# Side-chain swaps in an antibody Fv against a DUF4019 domain

The site on this DUF4019 domain-containing protein from Alphaproteobacteria posed a problem of mixed chemistry. Its helices placed greasy side chains among charged ones, while a neighbouring strand offered polar groups. An antibody had to cover the nonpolar surface without leaving charges or hydrogen-bonding groups unsatisfied.

Target: MHRIATIIAAVALLAGCSMKADMDAGSKAIAAFHRDVDAGQYQKVWAESATDMKGSTPADRLAALLDAVHRKLGRFRSGSQVGFNDNVSGAGHTLSVTYEARYEKGAATEQFVFRMDGNRALLAGYHINSDALILG

Starting Fv: VH: QVQLQESGPGLVKPSQTLSLSCTVSGGFKANDFYAGSWIRQYPGKGLEWIGYILYSGKTNYNPSLKSRITISQHTSENQFSLKLNSVTVADTAVYYCARATLGYSDGNLQVIWGQGTMVTVSS VL: QSVLTQPPSASGSPGQSVTISCTGTSSEVGDYFFVSWYQHHPGKAPKLIISEVSYRPSGVPDRFSGSKSGNTASLTVSGLQAEDEAEYYCSSRAKNGVLVFGGGTKLTVL

Folding the sequences together gives this model.
Amino acid sequence: MHRIATIIAAVALLAGCSMKADMDAGSKAIAAFHRDVDAGQYQKVWAESATDMKGSTPADRLAALLDAVHRKLGRFRSGSQVGFNDNVSGAGHTLSVTYEARYEKGAATEQFVFRMDGNRALLAGYHINSDALILG
Amino acid sequence: QVQLQESGPGLVKPSQTLSLSCTVSGGFKANDFYAGSWIRQYPGKGLEWIGYILYSGKTNYNPSLKSRITISQHTSENQFSLKLNSVTVADTAVYYCARATLGYSDGNLQVIWGQGTMVTVSS
Amino acid sequence: QSVLTQPPSASGSPGQSVTISCTGTSSEVGDYFFVSWYQHHPGKAPKLIISEVSYRPSGVPDRFSGSKSGNTASLTVSGLQAEDEAEYYCSSRAKNGVLVFGGGTKLTVL
């Protein structure tokens, strides 16, 4: 009883620390993403992305999208994470983040998917919902 | 080559619902980032934006019409639609659909309009 | 009335240049006056001729150009030709996210 309870408590504590580390890595990756887009470093975003992203999205398509984000929305100003899903499965370890962003020229809801690799969050998917992107 | 065609009734009675469909035909590379729009032009007047639906399904409506508008997307049929409730004679206009698309490889805006369909609201 | 104000008419002789203005109020359009221009020949579909203030889509003659200063955008048609006779509409997003059109300018080629 006490040994089982001790093991369960230790596992729960380690899982909680791992989740915080994942969230911190995701937060850093999102900040870097916005800096790189503001700097026009679109090929860098693709080059540093997970195999998932590279397999699904050609470099020139990601660059065209991110350039449109930068031209039509302007510079990133602020945002907050409003949803998370930290998933560990047989398919691997992914962190999904729903992010509400304010840019110079409009608001956007961004969806980030990261492939977790140690303490690194590698971009595996990106989606954006913004009126300004299409109609700005 | 992408083409748009409006379809629906040319005559609608007051207080009824105007229903229009826009069919997007022709071949081009798929793009995840687009908007389908409805615009109308009164006889002898300028253009009035009605509303749009984004690739995400998000809609945005002209505030003066918002309570009467529903715009829907039917992607399996390459269509999007307009419903305008409780029409009056003031809703008599040429109705256009349009599709705005970010180009797949260059991220530049492309906009194609339909030819327009005349809708008359009359008893 | 309209958030975007255009002159109701403009005219020019073949070969000359004409500039059509589109002015948004600062209270309505904010800091991001990002304009598209549409050409509309009666009985035909409107055509996008300028987007993002100055970008000319493929297939639009290079005698069409766009610019802006503050809250005033300008469409310039140089080397004016008979087929340029049409209605021209500017469009933008207002501060509240609503799409707006200018009242239109009827361009007459003399």

Residues were numbered sequentially along each chain, rather than by an antibody convention. All structures and outcomes were computed, by assessing the interface of predicted complexes, and none was measured. Each step was compared with the parent sequence, the best design up to that point.

## Heavy Y55L and light F34T

In the mutant carrying heavy Y55L and light F34T, predicted target binding was greatly diminished. Heavy Y55 had hydrogen-bonded to the backbone of target I128 and lain against I134, while light F34 had covered target K72 and G136. Leucine could not supply that side-chain bond, and threonine offered less surface. No reliable pose emerged, and the starting design remained the parent sequence.

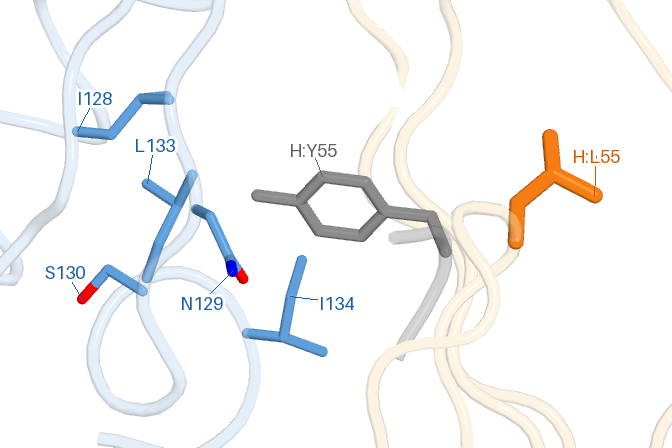
Heavy Y55L overlaid on the earlier pose near target I128 and I134, with the old side chain gray, the new one orange and target residues blue. Only one of the repeated predictions is pictured each time, with dashes for its possible hydrogen bonds; the text counts only contacts that most of the models share.

## Heavy L102F and Y104H

For heavy L102F and Y104H versus the parent sequence, the predicted binding advantage went to the variant. F102 kept the leucine's contacts with target A68 and L133 and added L65. Y104 had rested on target R61, whereas H104 lay against H127 and I128 and hydrogen-bonded to the I128 backbone. Broader nonpolar cover and a polar anchor plausibly outweighed contacts lost elsewhere. Both swaps were carried forward.

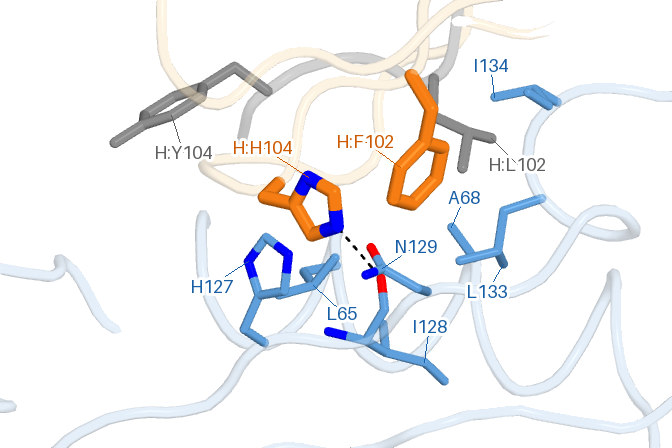
Heavy L102F and Y104H with target L65, A68, H127, I128 and L133.

## Heavy A35Y and light F33S

Relative to the parent sequence, heavy A35Y with light F33S was predicted to bind far worse. Heavy A35 had only grazed target I134 and L135; tyrosine pressed against both, but the pose shifted, suggesting too little room for a ring. Light residue 33 had no stable target contact in either form. The pair was discarded.

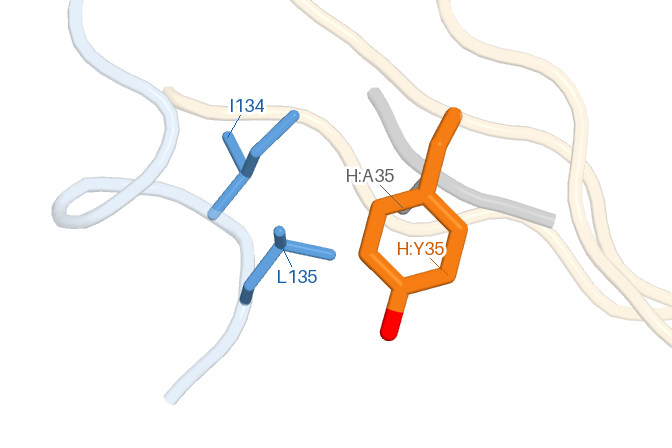
Heavy A35Y beside target I134 and L135.

## Heavy S105Q and light F34R

The heavy S105Q, light F34R mutant showed enhanced target binding in the model. Heavy S105 had made a backbone hydrogen bond to target R61, which glutamine merely brushed. Light R34 gave up the phenylalanine's contacts with target K72, K105 and G136, and sat near the like charge of K105. These contacts did not explain the gain, but the variant became the parent sequence.

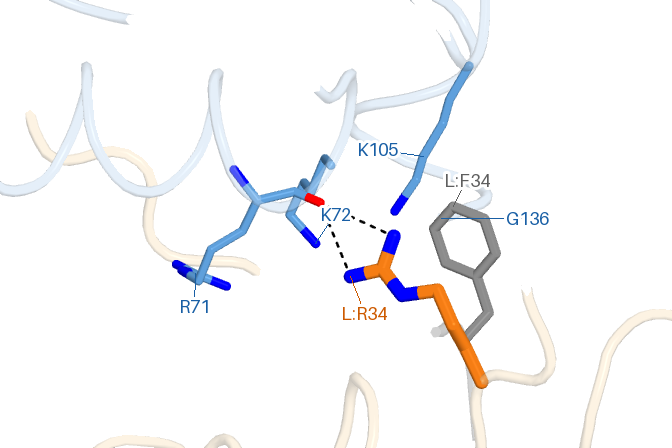
Light F34R with target R71, K72, K105 and G136.

## Heavy A35L and light Y32D

Between heavy A35L with light Y32D and the parent sequence, predicted binding strongly favored the parent. Heavy L35 met target I134 more fully than alanine had, while light D32 lost the tyrosine's contact with target K105. The pose shifted, drawing heavy F33 and Y55 off target I134. Again, bulk at heavy 35 may have displaced its neighbours, and neither swap was kept.

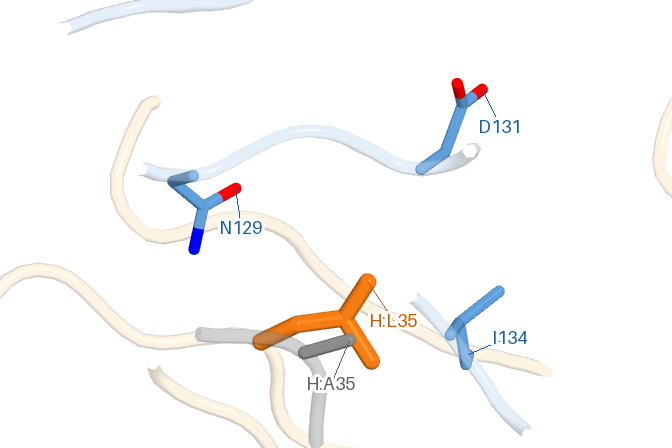
Heavy A35L near target N129, D131 and I134.

## Light R34E and R93F

Compared with the parent sequence, light R34E with R93F was expected to bind much more weakly. E34 replaced the like-charge pairing at target K105 with a salt bridge. F93 retained the arginine's contact with target L135 and added G136, whose backbone also gained a hydrogen bond from light S36. These apparently favorable contacts left the loss unexplained, and both arginines stayed.

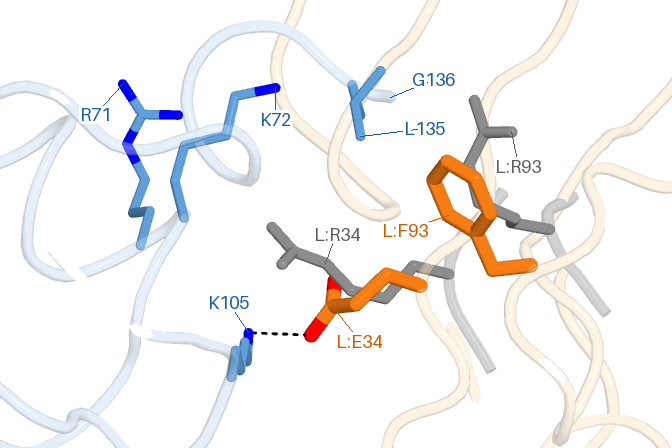
Light R34E and R93F with target K105, L135 and G136.

## Heavy D106R and light N96G

With heavy D106R and light N96G, modelled target binding fell sharply. Heavy D106 had lain against target R61, so arginine would have brought two positive charges together. Light N96 had made no lasting target contact. The variant could not be placed reliably and was set aside.

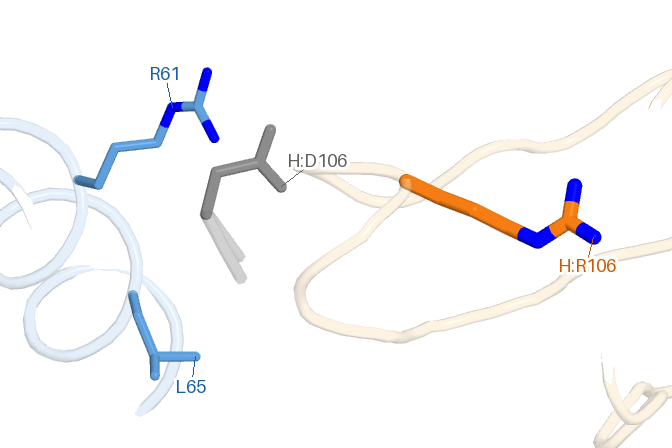
Heavy D106R overlaid on the earlier pose beside target R61 and L65.

## Heavy Y52W and D106G

Heavy Y52W with D106G, set against the parent sequence, left the parent far ahead in predicted binding. Heavy Y52 had rested on target L135, where tryptophan may have been too large. Glycine removed the acidic side chain beside target R61 and may have loosened CDR-H3. No dependable pose was found, and the pair was dropped.

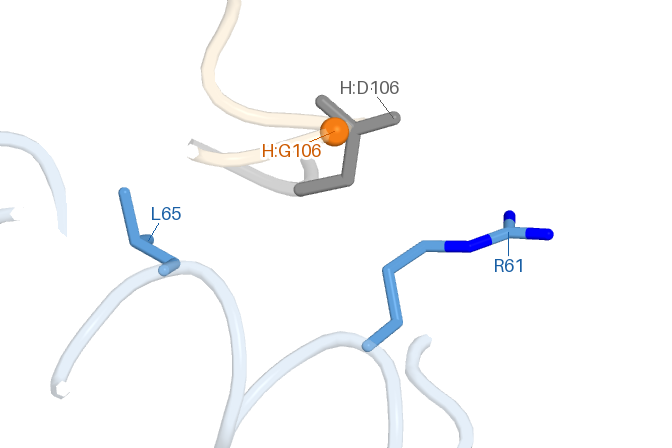
Heavy D106G beside target R61 and L65.

## Heavy H104M and D106V

Relative to the parent sequence, heavy H104M with D106V was predicted to bind far worse. Methionine lacked the ring with which H104 had met target H127 and bonded to the I128 backbone. Valine removed the charge beside target R61. The pose was again uncertain and the variant rejected. Positive, minimal and nonpolar replacements had all fared badly, suggesting that aspartate suited heavy 106, though none was tested alone.

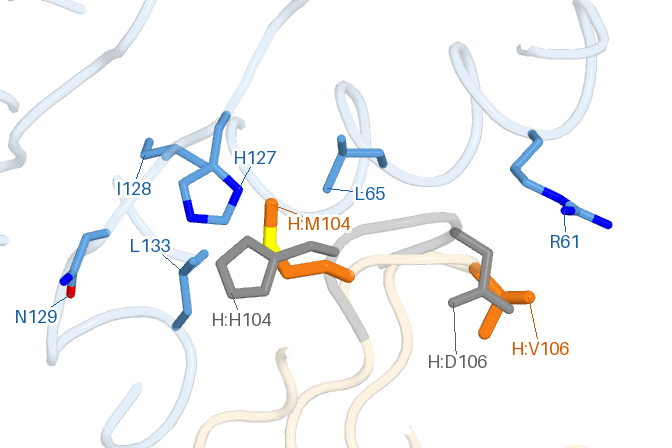
Heavy H104M and D106V with target R61, H127 and I128.

## Heavy G107S and light R34T

In the heavy G107S, light R34T mutant, computed target binding was greatly reduced. Heavy G107 had skimmed target A64, L65 and A68, and light R34 had been near target K105. Neither replacement held a target contact, and the Fv adopted a different pose. The close approach to the helix may have required glycine. The parent sequence was retained.

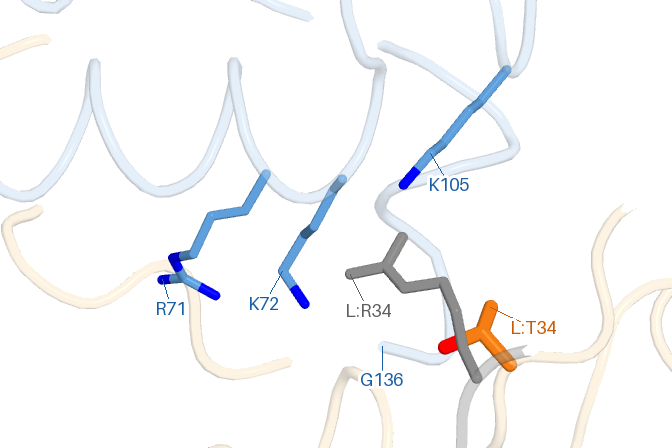
Light R34T with target R71, K72, K105 and G136.

## Heavy Y34F and F102R

For heavy Y34F and F102R versus the parent sequence, the parent held a large advantage in predicted binding. Heavy Y34, which lost its hydroxyl, had scarcely reached target I134. Heavy F102 had covered target L65, K72 and L133, so arginine would have put a positive charge among leucines and beside a lysine. That mismatch may explain the lack of a credible pose. Neither swap was kept.

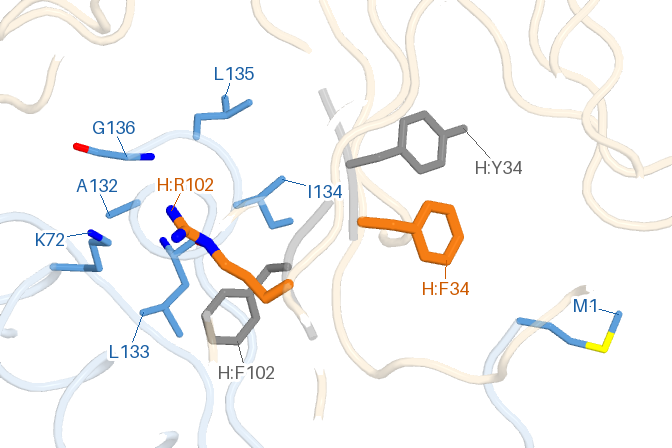
Heavy F102R and Y34F with target K72, L133 and I134.

## Heavy Y52F and G103T

Compared with the parent sequence, heavy Y52F with G103T was expected to bind worse. F52 preserved the tyrosine's contact with target L135, while T103 lost the glycine's faint contact with target L65. A branched residue may have constrained the loop, or the missing hydroxyl may have mattered. The parent sequence was unchanged.

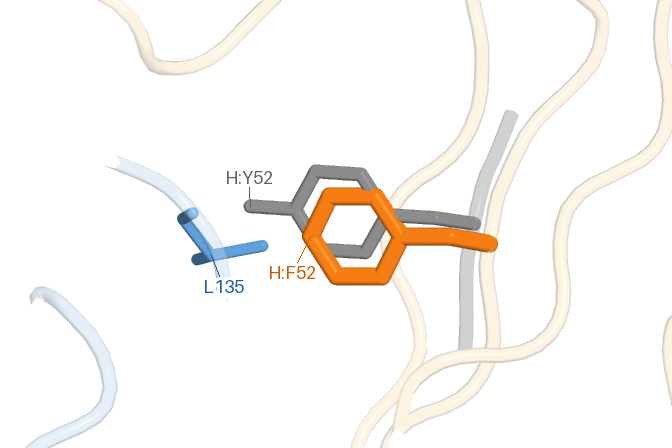
Heavy Y52F beside target L135.

## Heavy F33D and F102L

The mutant with heavy F33D and F102L showed much weaker predicted target binding. Heavy F33 had lain against target N129 and I134, where a charge was probably costly to bury. Restoring leucine at heavy 102 removed the ring spanning target L65, K72 and L133. Leucine had supported a pose in the starting design, but this combination gave no trustworthy one and was discarded.

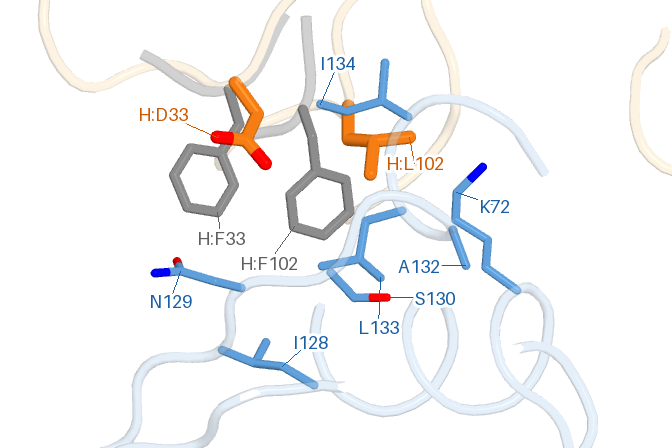
Heavy F33D and F102L overlaid on the earlier pose near target K72, N129, L133 and I134.

## Heavy F33A and light N96G

Between heavy F33A with light N96G and the parent sequence, predicted binding favored the variant. Heavy A33 lost the ring's contact with target I134 but stayed against N129 and bonded to it through its backbone. Heavy N31 gained a backbone hydrogen bond to target N129, heavy D32 bonded to target H127, and heavy F102 reached target A68. A small, uncharged residue seemingly let CDR-H1 settle against the strand. Light residue 96 remained without stable target contact, though its effect was not isolated. Both swaps were carried forward.

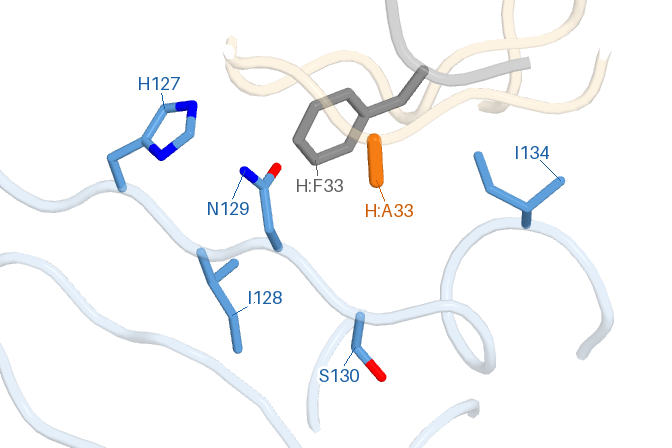
Heavy F33A with target H127, N129 and I134.

## Light V53N and V98R

Relative to the parent sequence, light V53N with V98R was predicted to bind about the same. Neither position engaged the target consistently before or after, which probably explained the tolerance of polar side chains. The parent sequence was retained.

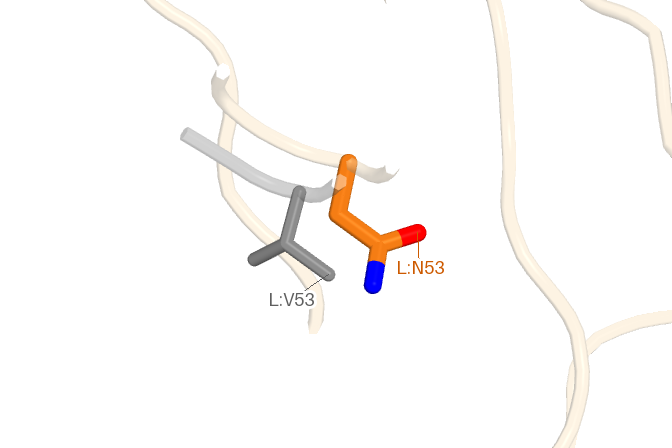
Light V53N, with no target residue close enough to be drawn.

## The resulting design and the target's preferences

The best design carried heavy F33A, L102F, Y104H and S105Q with light F34R and N96G. It had a confidently modelled interface and was predicted to bind far better than the start.

Final Fv: VH: QVQLQESGPGLVKPSQTLSLSCTVSGGFKANDAYAGSWIRQYPGKGLEWIGYILYSGKTNYNPSLKSRITISQHTSENQFSLKLNSVTVADTAVYYCARATFGHQDGNLQVIWGQGTMVTVSS VL: QSVLTQPPSASGSPGQSVTISCTGTSSEVGDYFRVSWYQHHPGKAPKLIISEVSYRPSGVPDRFSGSKSGNTASLTVSGLQAEDEAEYYCSSRAKGGVLVFGGGTKLTVL

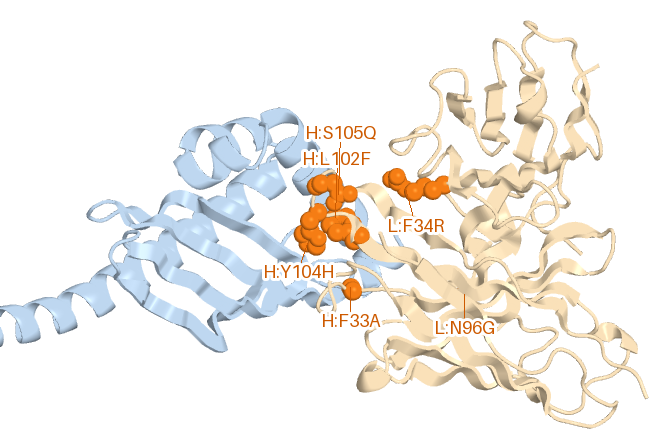
The final complex, with the target pale blue, the binder pale orange and side chains differing from the start as orange spheres.

The predictions favored nonpolar cover for the target's helices: phenylalanine at heavy 102 over target L65, A68, V69 and L133, with heavy L109 on target I134 and heavy Y52 and L54 on target L135. Along the strand, they favored hydrogen bonds from heavy H104 to the target I128 backbone, from heavy D32 to target H127, and from the backbone of heavy N31 and a small A33 to target N129. Complementary charges completed the interface, with heavy K58 at target D131 and light E52 at target R71 and K72. Light R93 bonded to the target L135 backbone, while light R34 was preferred without clear reason, despite lying near target R71.

Because swaps came in pairs, the warnings remained inferences. The predictions disfavored bulk at heavy 35, charge at heavy 33 or 102, and replacement of heavy Y52, D106, G103 or G107.